Designing a minibinder against Sanguibacter FliJ

The target was the flagellar protein FliJ from Sanguibacter: MSRQFRLASLLRVRKVQEDEAASQLASANREVSEARERTARASARLAGSTLDGSVPVGVWHAITASRAAMRRELEDAQSLVSARCAARDEAERVWLEARGRVRTFERLEEQHDAQVAADELAEEQKSLDEVAGRRPATYEQEEQG

The starting design was an 83-residue minibinder: MEFSDRTRRLLKAILDAGVEEGEGEPSDERARELAERAWDAVKRDDYDEFQELKGEFLAEMDDPEVRDILEEDISVVIRRNQR

In silico complex, binder last:
Amino acid sequence: MSRQFRLASLLRVRKVQEDEAASQLASANREVSEARERTARASARLAGSTLDGSVPVGVWHAITASRAAMRRELEDAQSLVSARCAARDEAERVWLEARGRVRTFERLEEQHDAQVAADELAEEQKSLDEVAGRRPATYEQEEQG
Amino acid sequence: MEFSDRTRRLLKAILDAGVEEGEGEPSDERARELAERAWDAVKRDDYDEFQELKGEFLAEMDDPEVRDILEEDISVVIRRNQR
């Protein structure tokens, strides 16, 4: 019980894995946010594209072609959001697994540290009793009851 | 298979942890040698050689619990290897 925590080096490895998974999840979250912003911009662009019925027919055709291109961009942006969300969900699953593996070892380490501290206190109390010359009480009295 | 930089760092850390856990055992010198050869295989992206040396390295661990933990951690890292 007074030994160093035996699996400490393996806990460090698991902490590295958790940290890297957290970094990947953070990156995946940023990519979702960026894809959603692209979708919002594409949606606003299409919504702001209006046709005035008094324009020459050549202008009308150009606006219509422009709106078709905007619709394709919106569809591409929406597709990207779906892909980024799937990647983010996978990164979260990986992180949760890594965190669980770390938590298991952290609890074992805390139990070990608590046991070492308890052992040290017990040894100190024993030593203090020996130095003080204390003996089991020889006049301890209890009522018959 | 190519080992990503992340995979290489993690495999090195696991091999070093295994060597540290085996210190003082009768086979600690052979375990250290196997870990060095396994790391060399990782540096060469030689997956098949790494797998063989990993098996030999784990066999030198006297404590089956340590062996199982090391094998699990290596497996997790390999499974998540990225391009």
């Amino acid at each position: 019980m007074s030994r160093q925590f035996r699996l400490a080096s393996l806990l460090r490895v698991r902490k590295v894995q958790e940290d890297e998974a957290a970094s990947q999840l953070a990156s995946a979250n940023r990519e979702v946010s960026e894809a959603r912003e692209r979708t919002a911009r594409a949606s606003a662009r299409l919504a702001g594209s209006t046709l005035d019925g008094s324009v020459p027919v050549g202008v009308w055709h150009a606006i219509t072609a422009s709106r078709a291109a905007m619709r394709r961009e919106l569809e591409d942006a929406q597709s990207l959001v779906s892909a980024r969300c799937a990647a983010r969900d996978e990164a979260e699953r990986v992180w949760l697994e890594a965190r669980g593996r770390v938590r298991t070892f952290e609890r074992l380490e805390e139990q070990h540290d608590a046991q070492v501290a308890a052992d040290e206190l017990a040894e100190e109390q024993k030593s203090l009793d020996e130095v003080a010359g204390r003996r089991p009480a020889t006049y301890e009295q209890e009522e018959q009851g | 298979m190519e080992f990503s930089d992340r995979t290489r760092r993690l495999l090195k850390a696991i091999l070093d942890a295994g060597v540290e856990e085996g210190e003082g055992e009768p086979s600690d010198e052979r375990a250290r040698e196997l870990a060095e050869r396994a790391w060399d295989a990782v540096k060469r992206d030689d997956y098949d050689e790494f797998q063989e040396l990993k098996g030999e390295f784990l066999a030198e661990m006297d404590d089956p619990e340590v062996r199982d933990i090391l094998e699990e951690d290596i497996s997790v890292v390999i499974r998540r290897n990225q391009r």

All structures and outcomes described here were computed, not measured, with each predicted complex judged at its binding interface.

Round 1. Three replacements were made together in the starting design, the first parent: Ala17 to Val, Asp73 to Asn and Arg80 to Ala. They were predicted to impair binding severely. Ala17, in binder helix 1, had rested against target Ser9 and Leu10. In helix 4, Asp73 had formed salt bridges with target Arg14 and Arg101, while Arg80 had lain against target Val94 and paired with Glu97. The variant could not be placed reliably on the target. Lost charge pairing and added bulk at position 17 were both plausible causes, but the round could not separate them, and the parent was kept.

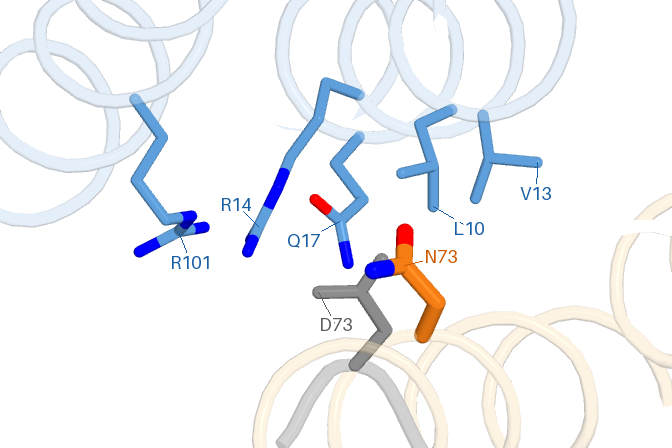
Asp73 to Asn near target Leu10, Val13, Arg14, Gln17 and Arg101, with the old side chain in gray, the new one in orange and target residues in blue. Here and below, any dashes link polar atoms that lie close in one sampled model; some don't hold up in repeat predictions, and the text doesn't count them.

Round 2. Arg80 to Lys, made alone, was predicted to diminish binding. Lysine retained the positive charge that had paired with target Glu97, yet again no trustworthy complex emerged. Arginine's flat guanidinium group offers more hydrogen-bonding geometries and a broader packing surface than lysine's amine, which may have mattered beside target Glu97 and Val94. Without a reliable structure that remained a guess. Arg80 stayed.

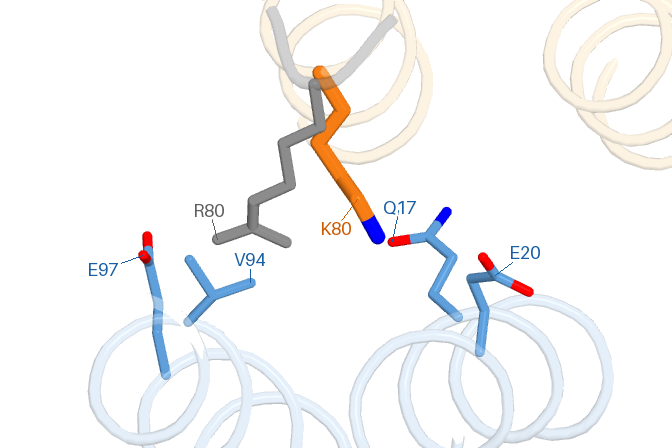
Arg80 to Lys, with target Gln17, Glu20, Val94 and Glu97.

Round 3. Ala13 to Leu, in helix 1, was predicted to improve binding. The alanine methyl had only grazed target Val13, whereas leucine reached far enough to pack against target Val16. Binder Glu21 also came into contact with target Leu10. The two valines sit a turn apart on the target helix, and the larger hydrophobic side chain probably covered this greasy surface more fully. This design became the parent.

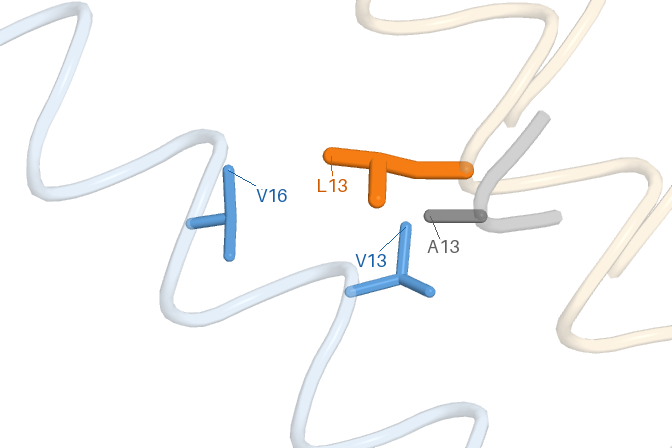
Ala13 to Leu, with target Val13 and Val16.

Round 4. Glu65 to Trp, in helix 4, left predicted binding essentially unchanged. Glutamate had made only glancing contact with target Leu7. The indole lay against both Leu7 and Leu108 of the target, and binder Ile14 settled onto target Val13. An aromatic ring between leucines looked chemically sensible, so the contacts did not explain the lack of benefit. The replacement was not carried forward.

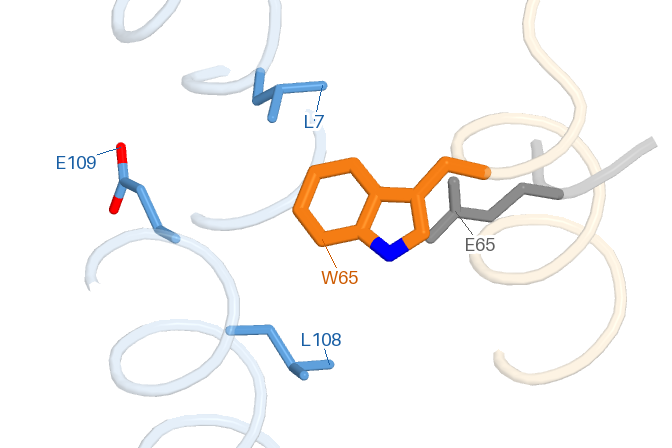
Glu65 to Trp, with target Leu7, Leu108 and Glu109.

Round 5. Glu20 to Leu, in helix 1, was inferior by the score. The binder's glutamate had packed against target Ser9 and formed a salt bridge with target Arg12. Leucine could not pair with the arginine and scarcely reached the serine. Binder Val76 gained contact with target Arg101, but this evidently did not make up for putting a hydrocarbon at a polar, positively charged site. The parent kept Glu20.

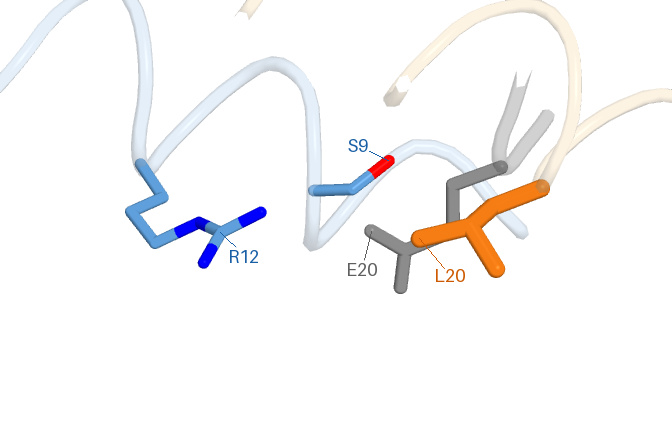
Glu20 to Leu, with target Ser9 and Arg12.

Round 6. Leu10 to Phe, also in helix 1, was predicted to boost binding. In the parent, this leucine had packed only against target Glu20. The phenyl ring spread across target Val16, Gln17 and Glu20, probably benefiting from the aliphatic stems of the polar residues as well as from the valine. Elsewhere, binder Leu13 packed onto target Val13, binder Ile69 reached target Leu7, and binder Glu25 paired with target Arg6. Phe10 was carried forward.

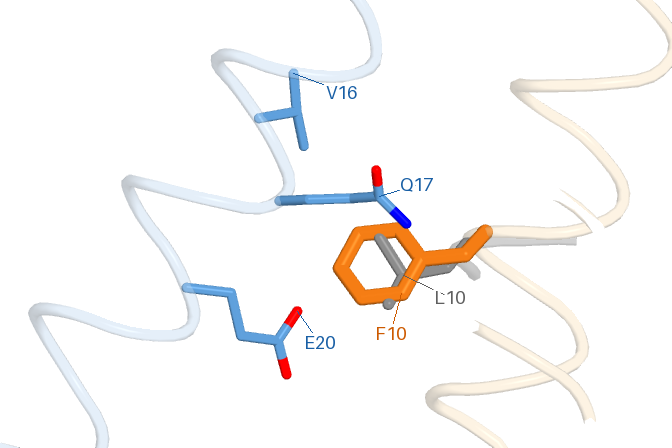
Leu10 to Phe, with target Val16, Gln17 and Glu20.

Round 7. Ile14 to Tyr, a turn further along helix 1, was superior by the score. Isoleucine had merely brushed target Val13. Tyrosine lay along target Leu10, Val13 and Gln17 and hydrogen-bonded to Gln17, so its ring and polar tip seemed well matched to a hydrophobic patch with an amide at one end. Binder Glu20 gained a hydrogen bond to target Ser9, and binder Glu21 moved from target Leu10 to Leu7 and the backbone of Ala8. The improvement came even though binder Glu72 lost its salt bridges to target Arg14 and Arg101. The Tyr14 design became the parent.

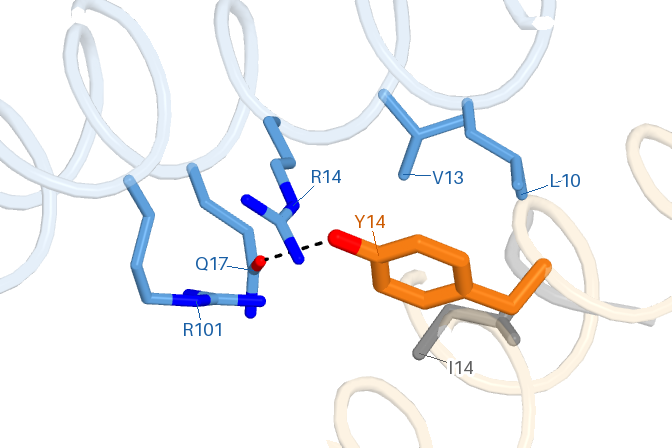
Ile14 to Tyr, with target Leu10, Val13, Arg14, Gln17 and Arg101.

Round 8. Ala17 to Ser was predicted to diminish binding sharply. Alanine had packed against target Ser9. With serine, the binder shifted on the target, and residue 17 instead made a backbone hydrogen bond to target Arg12. Binder Phe10 left target Val16, Gln17 and Glu20 for Leu10 and Val13, and binder Arg6 ended up near the like-charged target Arg101. A hydroxyl may have been poorly accommodated at this close contact, and serine also favors helices less than alanine does. The parent was retained.

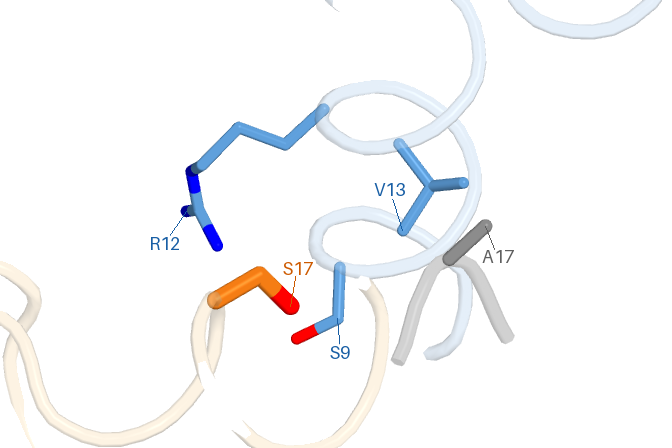
Ala17 to Ser, with the old binder laid onto the new pose and target Ser9, Arg12 and Val13 drawn.

Round 9. Val76 to Trp, in helix 4, made no appreciable difference by the score. Valine had hardly touched target Arg101, while tryptophan packed against target Gln17, Glu97, Ala98 and Arg101 and hydrogen-bonded to Glu97. Binder Arg6 gained a salt bridge with target Glu20, and binder Asp63 lost its packing against target Arg6. The cost of covering a largely polar surface may have offset the new contacts. Val76 was kept.

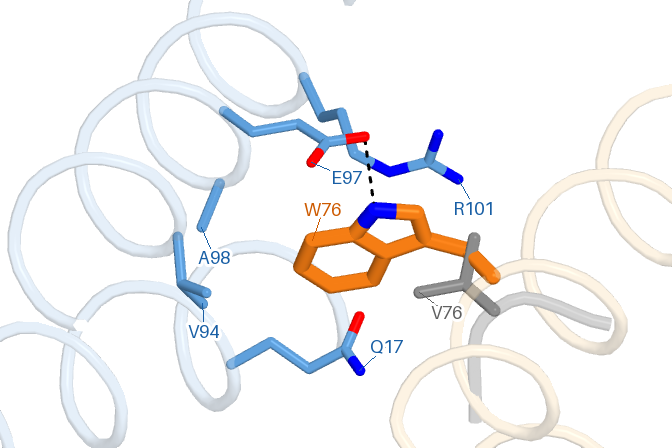
Val76 to Trp, with target Gln17, Val94, Glu97, Ala98 and Arg101.

Round 10. Arg6 to Tyr, near the start of helix 1, was about neutral for predicted binding. In this parent the arginine had packed against target Glu20 without forming a salt bridge. Tyrosine preserved that packing and added a hydrogen bond to target Gln17, while binder Glu21 made a backbone hydrogen bond with target Arg6. Position 6 apparently did not need its positive charge, but the exchange offered no advantage and was not adopted.

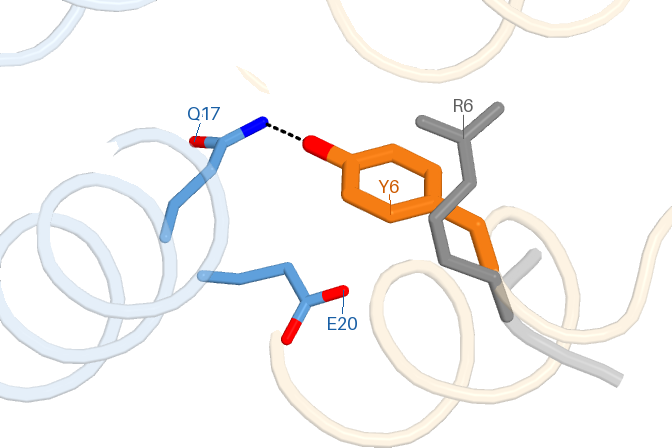
Arg6 to Tyr, with target Gln17 and Glu20.

Round 11. Arg9 to Leu, Phe10 to Ser and Ile69 to Gln together scored about level with the parent. Arg9 had only skimmed target Val16, and leucine made no lasting contact. Ser10 exchanged the ring's broad packing for a hydrogen bond to target Gln17. In helix 4, Gln69 kept isoleucine's contacts with target Leu7 and Phe105, lost that with Leu10, and hydrogen-bonded to target Arg14. Binder Glu65 and Val66 gained packing on target Leu7 and Arg6, respectively, while binder Tyr14 lost its hydrogen bond and binder Glu21 let go of target Leu7 and Ala8. Gains and losses may have cancelled, though no individual effect could be assigned. The parent stood.

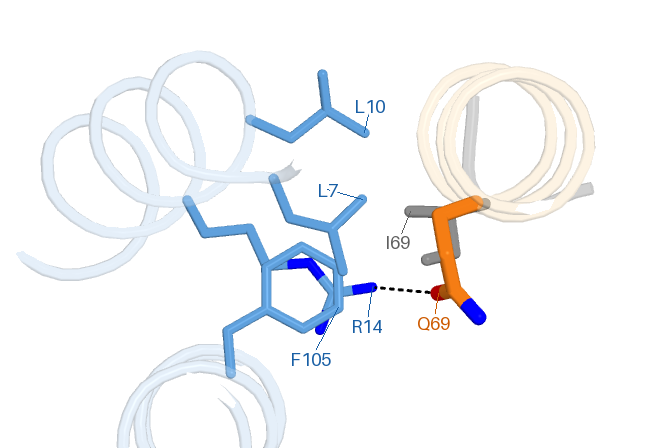
Ile69 to Gln, with target Leu7, Leu10, Arg14 and Phe105.

Round 12. Ser4 to Asp, Glu21 to Gln and Tyr47 to Phe were jointly predicted to improve binding. Neither position 4, in a loop, nor position 47, in helix 3, had a persistent target contact before or after. In helix 1, Glu21 had packed against target Leu7 and Ser9 and hydrogen-bonded to Ala8 and Ser9. Gln21 instead packed against Ser9 and Leu10 and hydrogen-bonded to the backbone of target Arg6, while binder Asp63 lost its packing on that arginine. A neutral amide might suit this partly hydrophobic stretch, but the other replacements could have acted through the binder's fold, so none could take sole credit. All three entered the new parent.

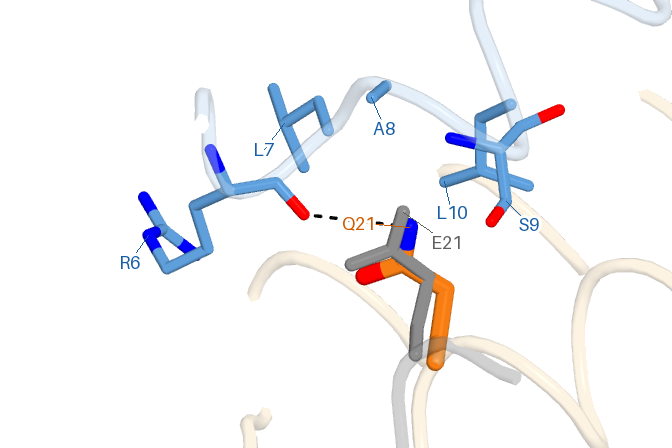
Glu21 to Gln, with target Arg6, Leu7, Ala8, Ser9 and Leu10.

Round 13. Leu70 to Val, in helix 4, was far inferior by the score. Leucine had packed against target Leu10. Valine still touched it and also met target Phe5, but in a displaced complex. Binder Gly18 and Asp28 now engaged target Arg3, binder Tyr14 lost its packing on target Gln17, and binder Gln21 released target Arg6 and Ser9. The shorter, beta-branched side chain probably could not support the original seating on Leu10. Leu70 remained.

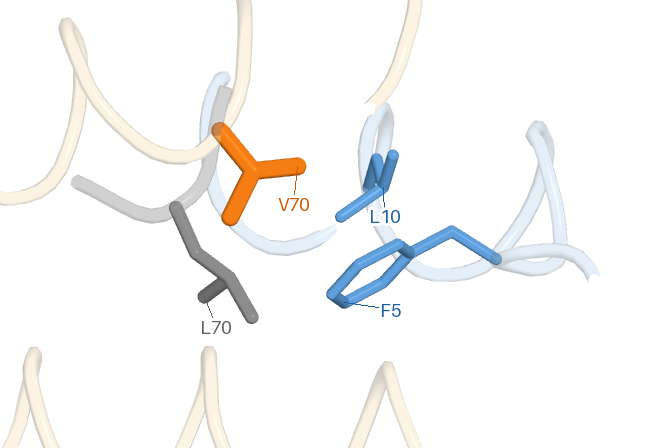
Leu70 to Val, with target Phe5 and Leu10.

Round 14. Arg6 to Gly, Leu13 to Phe and Ala17 to Val, all in helix 1, were predicted to impair binding greatly. The original residues had packed against target Glu20, Val13 and Ser9, respectively, and the variant gave no dependable arrangement on the target. Glycine could have loosened the helix, and the larger side chains could have crowded the interface. Val17 had also featured in round 1, which made it suspect, but it was never tested alone. The parent was unchanged.

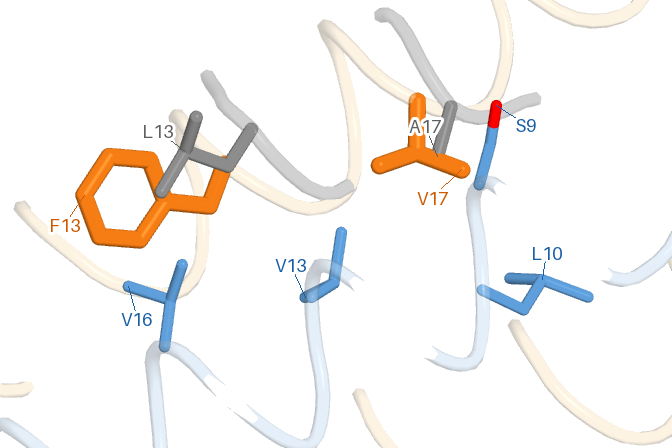
Leu13 to Phe and Ala17 to Val, with target Ser9, Leu10, Val13 and Val16.

Round 15. Asp63 to Arg, in the loop before helix 4, was predicted to diminish binding markedly. Aspartate had formed a salt bridge with target Arg6. After the charge reversal the binder repositioned, and Arg63 lay against target Leu108. Binder Glu65 and Gln21 also lost their salt bridge and hydrogen bond, respectively, to target Arg6. Repulsion between the arginines probably undid this cluster of interactions, and Asp63 was kept.

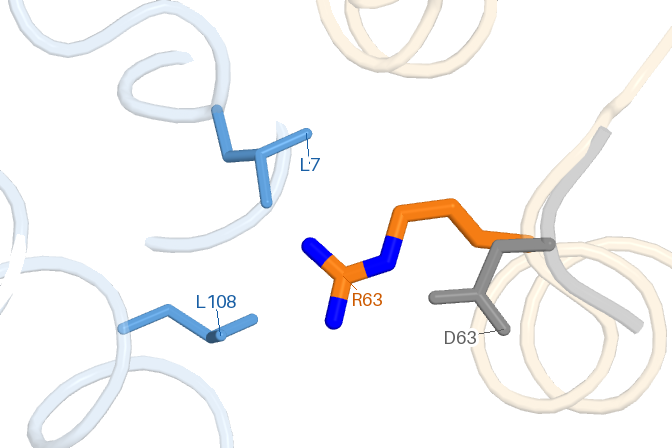
Asp63 to Arg, with the old binder laid onto the new pose and target Leu7 and Leu108 drawn.

Round 16. Leu13 to Ile proved much inferior by the score. Both isomers packed against target Val13, so the direct contact did not account for the size of the drop. Binder Ala17 and Gln21 lost their packing on target Ser9, although Gln21 gained a hydrogen bond to it. Binder Glu25 replaced Glu65 in pairing with target Arg6, and binder Arg6 paired with target Glu20. Branching next to the backbone may have disturbed how helix 1 lay on the target. The parent kept Leu13.

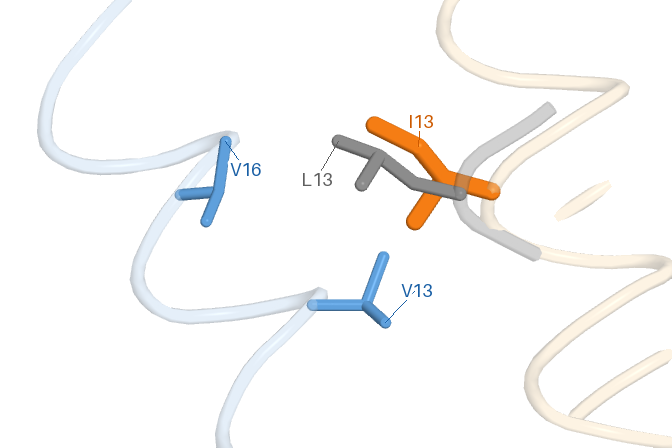
Leu13 to Ile, with target Val13 and Val16.

Round 17. Asp73 to Ser was predicted to impair binding heavily. The carboxylate had bridged target Arg14 and Arg101, and without it the binder could not be confidently positioned. A short, neutral serine presumably could not satisfy those neighboring positive charges. This agreed with round 1, where neutral asparagine had been among the replacements. Asp73 stayed.

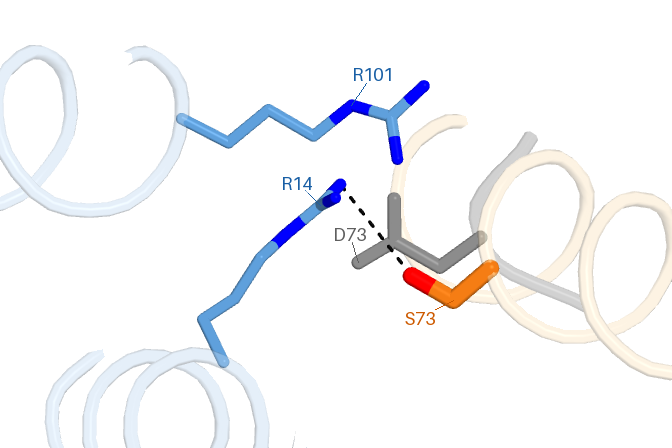
Asp73 to Ser, with target Arg14 and Arg101.

Round 18. Tyr14 to Met was predicted to diminish binding substantially. Methionine kept the contact with target Val13 but lost tyrosine's packing on Leu10 and Gln17 and its hydrogen bond to Gln17. Binder Glu20 lost its hydrogen bond to target Ser9, and binder Gln21 traded packing on that serine for a hydrogen bond. Binder Glu72 regained its salt bridge to target Arg14, evidently without compensating. Like isoleucine before it, methionine seemed unable to span the patch that tyrosine covered, and the parent was retained.

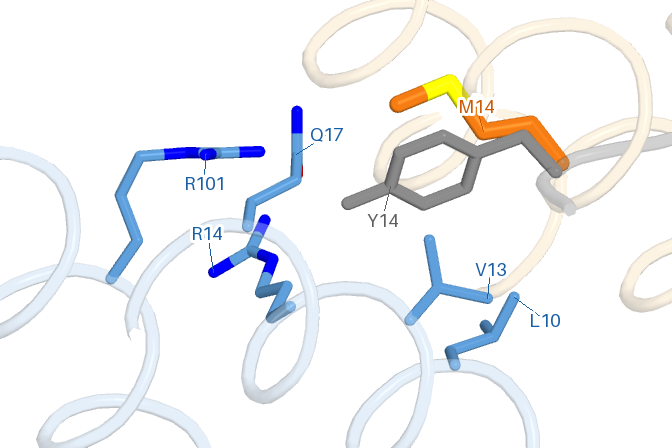
Tyr14 to Met, with target Leu10, Val13, Arg14, Gln17 and Arg101.

The best design overall was that of round 12, which had a confidently modelled interface and was far superior to the start by the score. It carried Ser4 to Asp, Leu10 to Phe, Ala13 to Leu, Ile14 to Tyr, Glu21 to Gln and Tyr47 to Phe.

Final sequence: MEFDDRTRRFLKLYLDAGVEQGEGEPSDERARELAERAWDAVKRDDFDEFQELKGEFLAEMDDPEVRDILEEDISVVIRRNQR

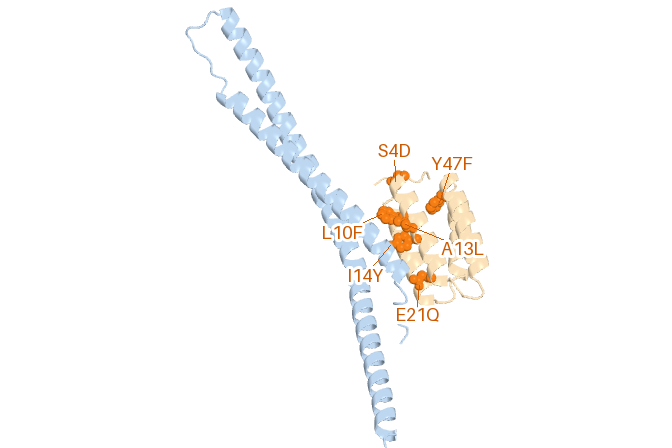
The whole final complex, with the target in pale blue, the binder in pale orange and side chains that differ from the start as orange spheres.

The predictions favored a binder whose helices 1 and 4 covered the target's hydrophobic strip of Leu7, Leu10, Val13 and Val16. Helix 1 did best with tyrosine at position 14, spanning target Leu10 to Gln17, leucine at 13 and a small, nonpolar alanine at 17. Phenylalanine was preferred to leucine at 10, although serine was tolerated alongside other replacements. Helix 4 called for leucine at 70 against target Leu10, with Ile69 packing beside it. Around this strip, the predictions favored acidic side chains facing the target's arginines: binder Glu20 with Arg12, Asp63 with Arg6, and Asp73 with Arg14 and Arg101. Gln21 fitted near the target's N-terminal loop, though its own contribution was never isolated, and arginine was preferred to lysine at 80 in the starting design.

The changes to avoid, by these predictions, were removing or reversing those negative charges, giving up Tyr14, putting serine at 17, and swapping the leucines at 13 or 70 for beta-branched residues. Extra aromatic bulk at positions 6, 65 or 76 added contacts but brought no predicted gain in binding.